The target was the bacterial Phage-Barnase-EndoU-ColicinE5/D-RelE like nuclease 2 domain-containing protein.

Target sequence: MDTVISVDGVPIRLTEERWFHIVENLDDMAGHYDDVLETVADPDLVLPGYRGSLIAVRNYGRKRYLFAIYRQVSCDDGFVITAYFDSKINRKRAIWKKT

Starting minibinder sequence: NPNLSPDEILDRPLRIFYRALREVRRRRARRAARRGRGRSEEEDDEEDMRENEMLIDLLGQLLGEAMEEVLEQQ

A model of the two together, with the target as the first chain:
């Protein structure tokens, strides 16, 4: 299990069990464990999710944006829900952007 | 709720989301194969954007519904 600090200063956990579930369902995520952690810790932007979920997004080139969905349970705890690659992003929805 | 773990709560919503994501990817592959039969790159980009927004909205809806079920059990 690894933990990174979100843009809100909250520790966000990515467990091995959660990671294996992601790769089991999305085989193109294999080999991108550190990229998911990097995306949560140092995104290009964050989109709002539903009811306390957040979406960190980072550009990995070649029309691939990594979306890491996470939840902040408290100011001291959060966890990664899932992650996936996509080719487009609506930057106008961002609630946080890297300067 | 000690009877349900986060992974148990998220399993079904995420399976539905992954199915939708795979369907979007199939539709994009079909559009790419048809490129030049009256469709522009701008039209494909606009459709791709609508699909990305739909996926984000769907995921939020599914996660919200999962949390409502947990709260109703408590």
């Amino acid at each position: 299990m690894d933990t990174v600090i979100s843009v809100d200063g909250v520790p966000i956990r990515l467990t091995e069990e959660r990671w294996f579930h992601i790769v089991e369902n999305l085989d193109d995520m294999a080999g991108h464990y550190d990229d998911v952690l990097e995306t949560v810790a140092d995104p290009d932007l964050v989109l709002p999710g539903y009811r306390g979920s957040l979406i960190a997004v980072r550009n990995y080139g070649r029309k691939r944006y990594l979306f890491a969905i996470y939840r902040q349970v408290s100011c001291d705890d959060g966890f990664v829900i899932t992650a996936y690659f996509d080719s487009k992003i609506n930057r106008k929805r961002a609630i946080w952007k890297k300067t | 709720n000690p009877n349900l773990s986060p992974d148990e709560i998220l399993d079904r919503p995420l399976r539905i989301f992954y199915r939708a994501l795979r369907e979007v990817r199939r539709r994009r592959a079909r559009r790419a194969a048809r490129r030049g039969r009256g469709r522009s790159e701008e039209e494909d980009d606009e459709e791709d954007m609508r699909e990305n927004e739909m996926l984000i909205d769907l995921l939020g809806q599914l996660l919200g519904e999962a949390m409502e079920e947990v709260l109703e059990q408590q």

All structures and effects on binding were computed from models of the interface, not measured.

In trial 1, Asn52→Asp + Glu68→Gly was predicted to impair the binder's engagement with the target. Asn52, in the binder's second helix, had hydrogen-bonded to target Asp86, whereas aspartate set one negative charge beside another. Glycine, further along that helix, gave up a salt bridge to target Arg51. Either loss could have mattered, and the starting design was kept.

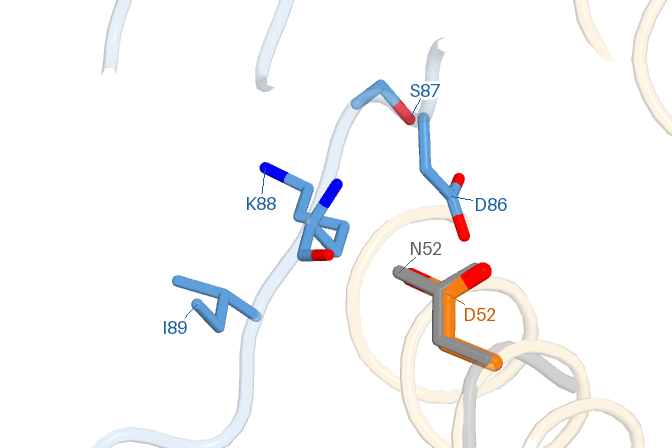
Asn52→Asp beside target Asp86, Ser87, Lys88 and Ile89, with the old side chain gray, the new one orange and target residues blue. The close-ups each come from a single predicted structure, whose polar contacts are dashed; the text follows the consensus of the predictions, so the two can differ.

Relative to the starting design, Phe17→Leu in trial 2 made a poorer predicted binder and was dropped. Phe17, in the binder's first helix, had rested against target Tyr84, while leucine only grazed target Thr82. Both side chains are hydrophobic, so the position seemed to need the reach or flat face of the ring as well.

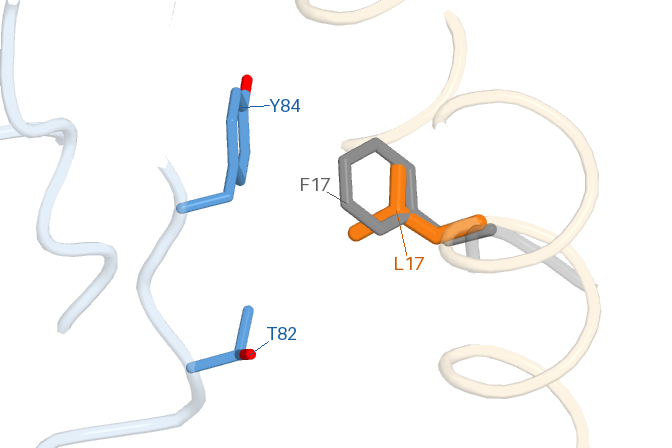
Phe17→Leu with target Thr82 and Tyr84.

In trial 3, the Arg22→Leu + Arg28→Lys variant's modelled affinity seemed about the same as that of the starting design, which stayed in place. Leucine lost the hydrogen bond from binder Arg22 to the backbone of target Asn25, while lysine kept the salt bridge to target Asp86. The hydrogen bond was apparently dispensable, and either positive side chain could serve at position 28.

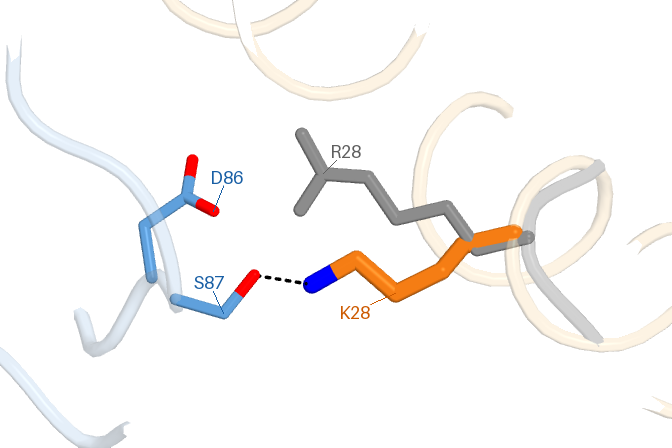
Arg28→Lys with target Asp86 and Ser87.

In trial 4, the Leu59→Lys variant's computed affinity sank below that of the starting design, and the change was discarded. Like leucine, lysine lay against target Ile69, and binder Gln61 gained contact with target Tyr50. The likely cost was placing a charge against a hydrophobic surface, where it would be partly deprived of water.

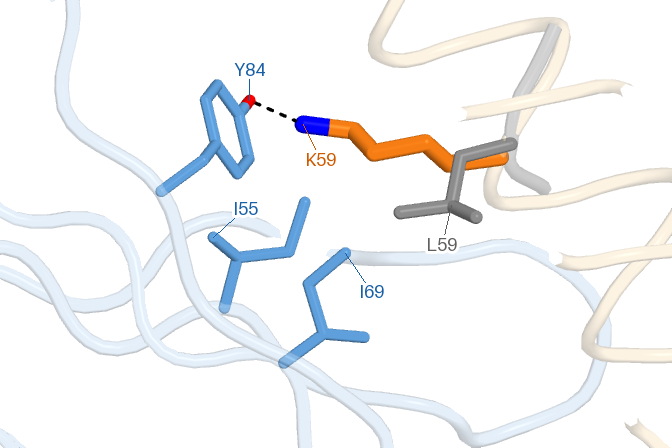
Leu59→Lys with target Ile55, Ile69 and Tyr84.

When the binder took on Phe17→Tyr + Leu55→Arg in trial 5, its predicted engagement was severely impaired, and neither change was kept. Binder Phe17 had packed against target Tyr84, and binder Leu55 had only brushed target Asp86. The variant could not be placed reliably on the target, so no contacts could show whether the added hydroxyl, the added charge or both were responsible.

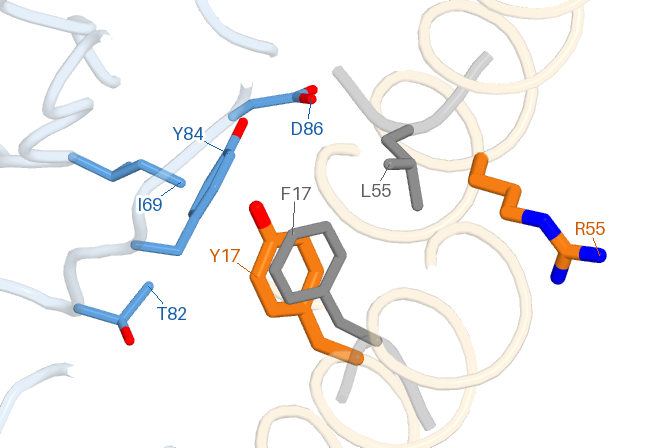
Phe17→Tyr + Leu55→Arg with target Ile69, Thr82, Tyr84 and Asp86.

Compared with the starting design, Leu21→Ile + Arg28→Pro in trial 6 made a far poorer predicted binder and was rejected. Isoleucine retained the contacts with target Leu26 and Tyr84, but proline lost the salt bridge to target Asp86. Proline also lacks the backbone hydrogen that helices use for bonding and may have distorted the first helix, although a cost from the β-branched isoleucine could not be excluded.

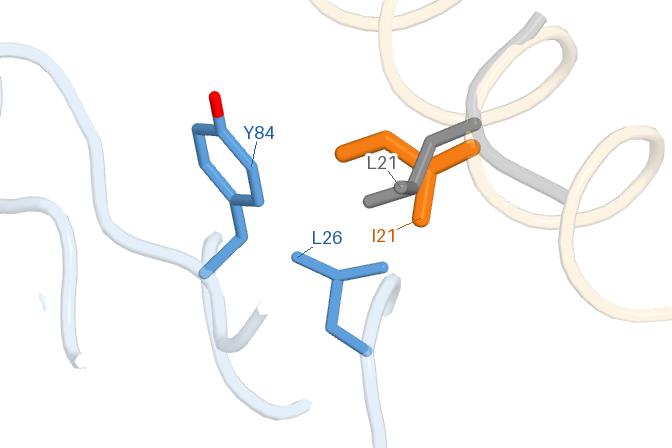
Leu21→Ile with target Leu26 and Tyr84.

In trial 7, the Leu59→Ile variant's modelled affinity appeared higher than that of the starting design, making it the best design so far. Isoleucine still touched target Ile69, and binder Ile56, a helical turn away, now met target Phe67. Unlike lysine, isoleucine kept the position hydrophobic, and its different branching may have settled the second helix more snugly on this nonpolar patch.

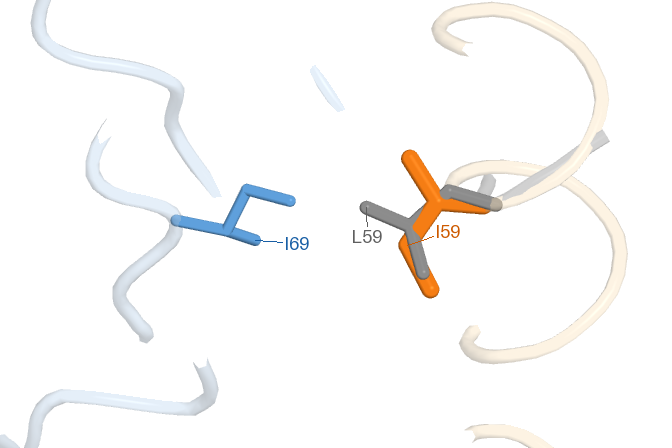
Leu59→Ile with target Ile69.

In trial 8, the Phe17→Pro + Met67→Tyr variant's predicted affinity fell far below that of the best design so far, and the pair was dropped. Binder Phe17 had contacted target Tyr84, and binder Met67 had lain against target Tyr50 and Arg71. No dependable model of the new complex emerged. Replacing a packing ring with a helix breaker was a plausible cause, but the tyrosine was never tested alone.

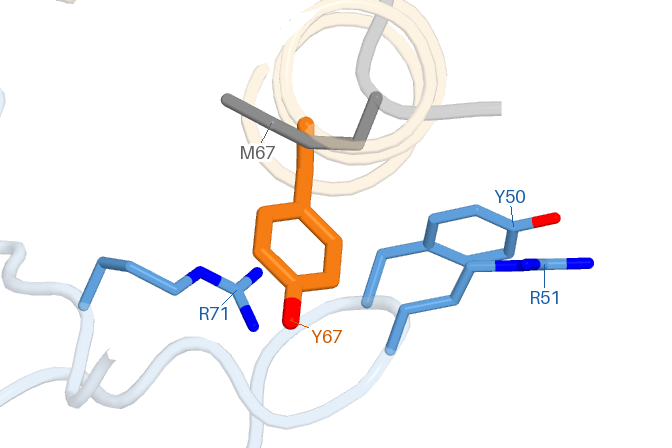
Met67→Tyr with target Tyr50, Arg51 and Arg71.

With Met49→Gln + Asn52→Ser in trial 9, the binder's engagement was predicted to be enhanced, and both changes were carried forward. Methionine had packed along target Lys88, Ile89 and Asn90, whereas glutamine hydrogen-bonded to the backbone of that Ile89. Serine kept the hydrogen bond to target Asp86 and contact with target Lys88, though not asparagine's bond to the lysine's backbone. Neutral polar groups seemed to suit this loop and the adjoining strand, but the two contributions could not be separated.

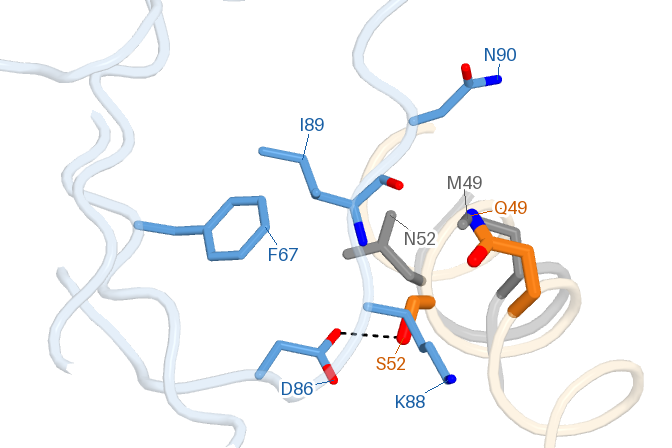
Met49→Gln + Asn52→Ser with target Phe67, Asp86, Lys88, Ile89 and Asn90.

Relative to this new best design, Arg22→Met + Leu63→Val in trial 10 gave a roughly equivalent predicted binder and was not adopted. Position 22 again lost its hydrogen bond to the backbone of target Asn25 without evident cost. Valine maintained leucine's contact with target Ile81, and new packing elsewhere included binder Ile56 against target Leu47. A smaller hydrophobic residue thus seemed acceptable at position 63.

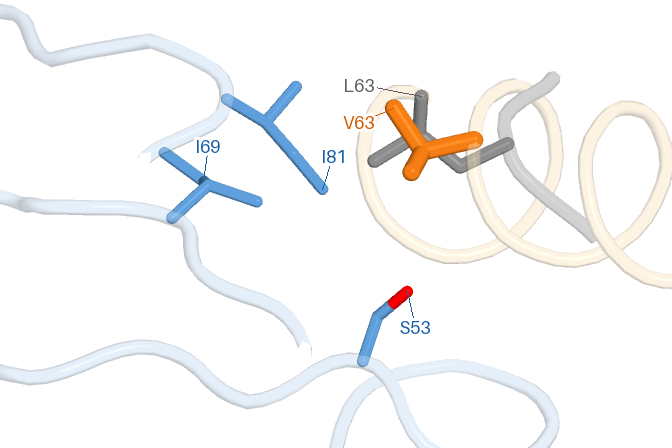
Leu63→Val with target Ser53, Ile69 and Ile81.

In trial 11, the Asp7→Glu variant's computed affinity seemed to match that of the best design so far, so aspartate stayed. Near the start of the first helix, either acid formed a salt bridge with target Arg18 while lying close to the negative target Glu17. The longer side chain added contact with that glutamate but left both attraction and repulsion in place.

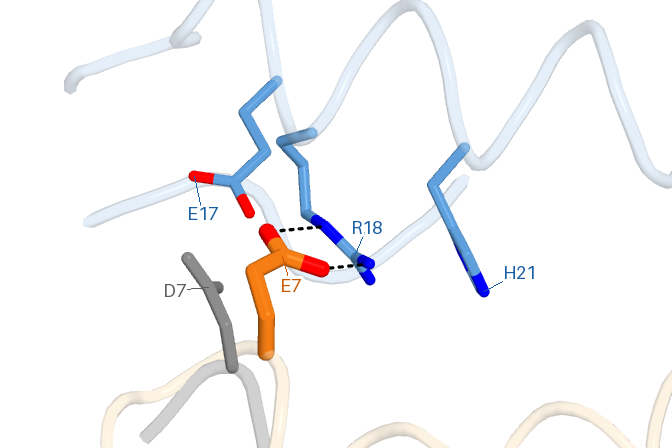
Asp7→Glu with target Glu17, Arg18 and His21.

In trial 12, the Asp48→Met variant's predicted affinity stayed about level with that of the best design so far, and the change was set aside. Both side chains leaned from the second helix onto target Lys88. Aspartate had made no salt bridge there, which may explain why its charge could be spared.

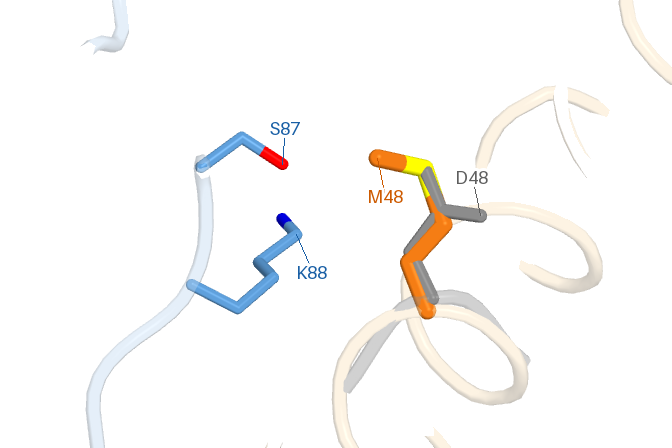
Asp48→Met with target Ser87 and Lys88.

Giving the binder Asp7→Trp + Arg25→Tyr in trial 13 was expected to impair engagement, and the pair was discarded. Tryptophan lay against target Arg18 and Phe79 but could not form the salt bridge to that arginine. Tyrosine preserved the hydrogen bond to the backbone of target Phe85 but lost the salt bridge to target Asp28. The added packing apparently failed to repay the lost charge pairing, though neither change was isolated.

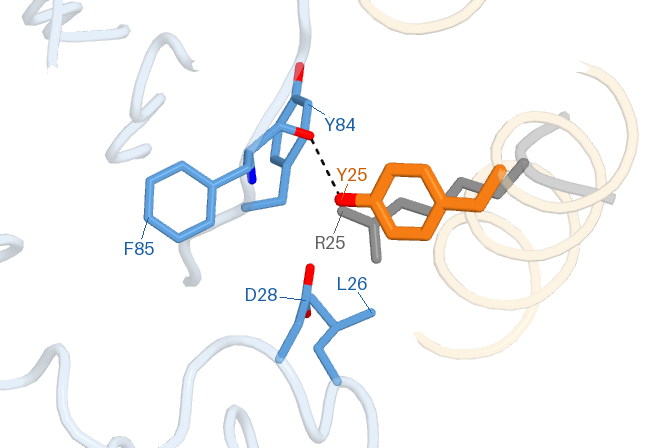
Arg25→Tyr with target Leu26, Asp28, Tyr84 and Phe85.

Against the best design so far, Arg34→Ala in trial 14 made an essentially equivalent predicted binder and was not retained. Neither side chain at this first-helix position made lasting contact with the target, consistent with a site outside the interface.

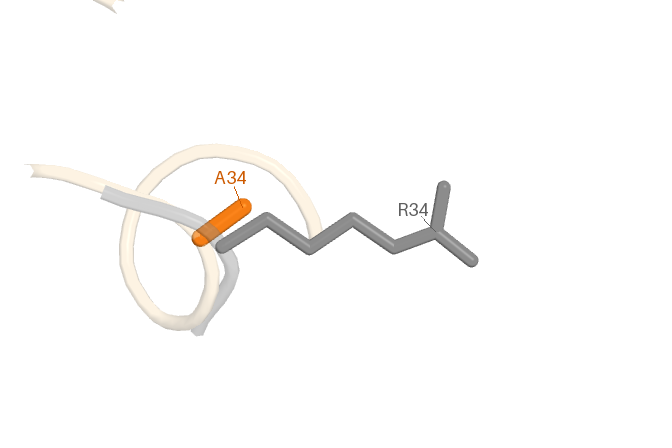
Arg34→Ala, with no target residue near enough to be drawn.

In trial 15, the Phe17→Leu + Leu63→Thr variant's modelled affinity was far lower than that of the best design so far, and it was rejected. Binder Leu17 lost contact with target Tyr84, while threonine brought a polar group to target Ile81. The binder shifted, its Leu10 leaving target Ile81 and its Leu14 leaving target Ile81 and Thr82. Phe17→Leu had already been unfavorable alone, and weakening a hydrophobic contact on the other helix may have compounded the damage.

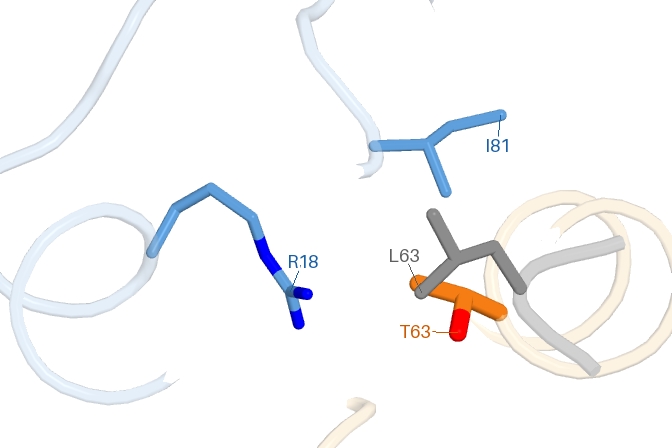
Leu63→Thr with target Arg18 and Ile81, the old binder laid onto the new pose.

In trial 16, the Ser52→Lys + Glu65→Asp variant's computed affinity sank far below that of the best design so far, and neither change survived. Lysine lost the hydrogen bond to target Asp86 and lay against target Lys88 and Ile89, while binder Ile56 parted from target Phe67. Binder Asp65 gained a salt bridge to target Arg51, so the long, positive side chain beside a target lysine was the likelier, though unproven, cause.

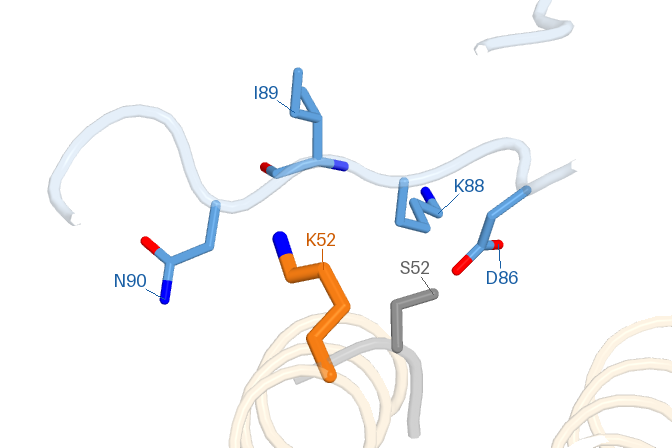
Ser52→Lys with target Asp86, Lys88, Ile89 and Asn90.

When the binder took on Pro6→Lys + Asp45→Leu in trial 17, its predicted engagement was largely preserved, and the pair was not carried forward. Lysine packed against target Phe79, which proline had only skimmed, but approached the positive target Arg13. Leucine still touched target Lys88 without aspartate's salt bridge. These effects may have been small or may have cancelled.

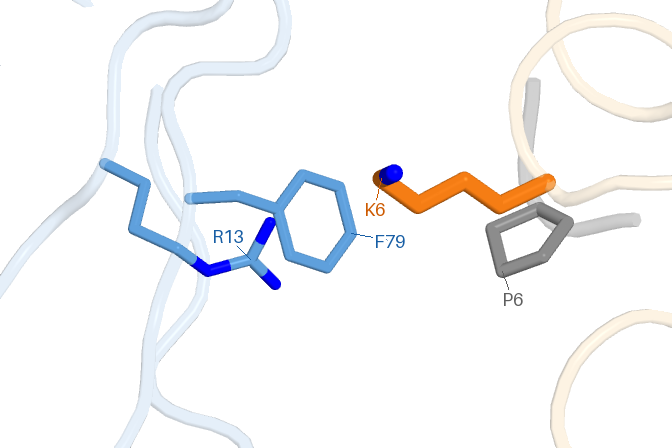
Pro6→Lys with target Arg13 and Phe79.

Relative to the best design so far, Ser52→Pro in trial 18 made a far poorer predicted binder, so serine stayed. Proline touched target Lys88 but offered no hydrogen bond to target Asp86. Binder Asp45 also lost its salt bridge to target Lys88, and binder Gln49 its bond to the backbone of target Ile89. Losses spread over successive turns suggested that proline had disturbed the helix itself.

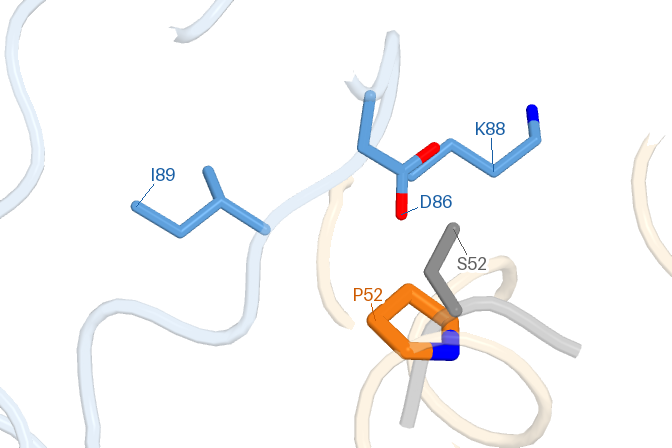
Ser52→Pro with target Asp86, Lys88 and Ile89.

In trial 19, the Pro13→Tyr + Gly64→Arg variant's predicted affinity rose above that of the best design so far, and both changes were kept. Arginine lay against target Tyr50, which glycine had scarcely reached, while position 13 had no stable target contact before or after. Binder Asp11 took over the salt bridge to target Arg18 from binder Asp7, and binder Asp11 and Leu14 both met target His21. Replacing proline and glycine may also have steadied the helices, but neither change could be credited alone.

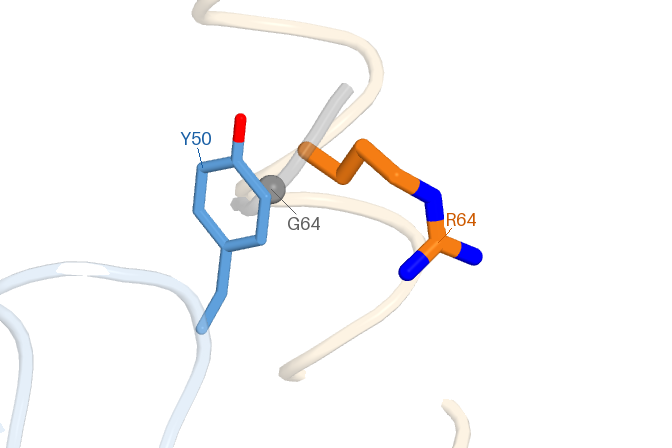
Gly64→Arg with target Tyr50.

The best design overall came from trial 19 and carried Pro13→Tyr + Met49→Gln + Asn52→Ser + Leu59→Ile + Gly64→Arg. It was predicted to bind far better than the starting design, with a confidently modelled interface.

Final sequence: NPNLSPDEILDRYLRIFYRALREVRRRRARRAARRGRGRSEEEDDEEDQRESEMLIDLIGQLLREAMEEVLEQQ

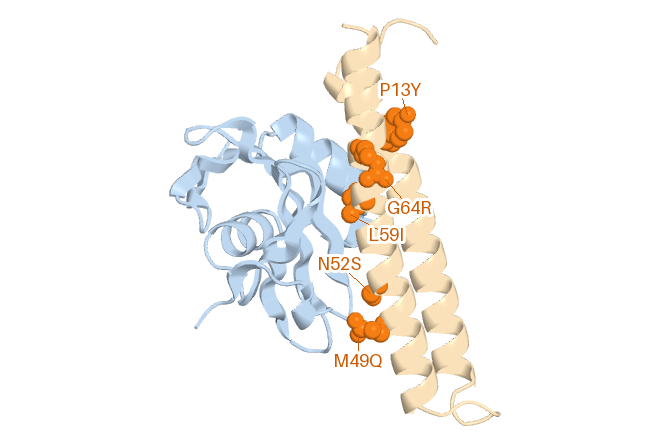
The final complex, with the target pale blue, the binder pale orange and side chains that differ from the start as orange spheres.

The predictions favored a binder that covered the target's nonpolar surface with two helices. On the first, Leu10, Leu14, Phe17, Tyr18 and Leu21 covered the area around target Leu26, Ile81, Thr82 and Tyr84, and every variant lacking Phe17 fared worse. On the second, Ile56 met target Ile55 and Phe67, a hydrophobic residue at 63 met target Ile81, and Arg64 and Met67 met target Tyr50. Isoleucine was preferred at binder position 59, although its contact with target Ile69 came and went and was absent from the final model.

Among polar contacts, the predictions favored a small, neutral hydrogen-bond donor at binder position 52 facing target Asp86, accompanied by Gln49 reaching the target's loop backbone. They also supported keeping positive residues at binder positions 25 and 28, opposite target Asp28 and Asp86, although that evidence came from paired changes. Binder positions 22, 34 and 48 tolerated the replacements tried. The features to avoid in the binder were proline within the helices, lysine at 59, and probably a polar residue at 63 or a charge of either sign at 52.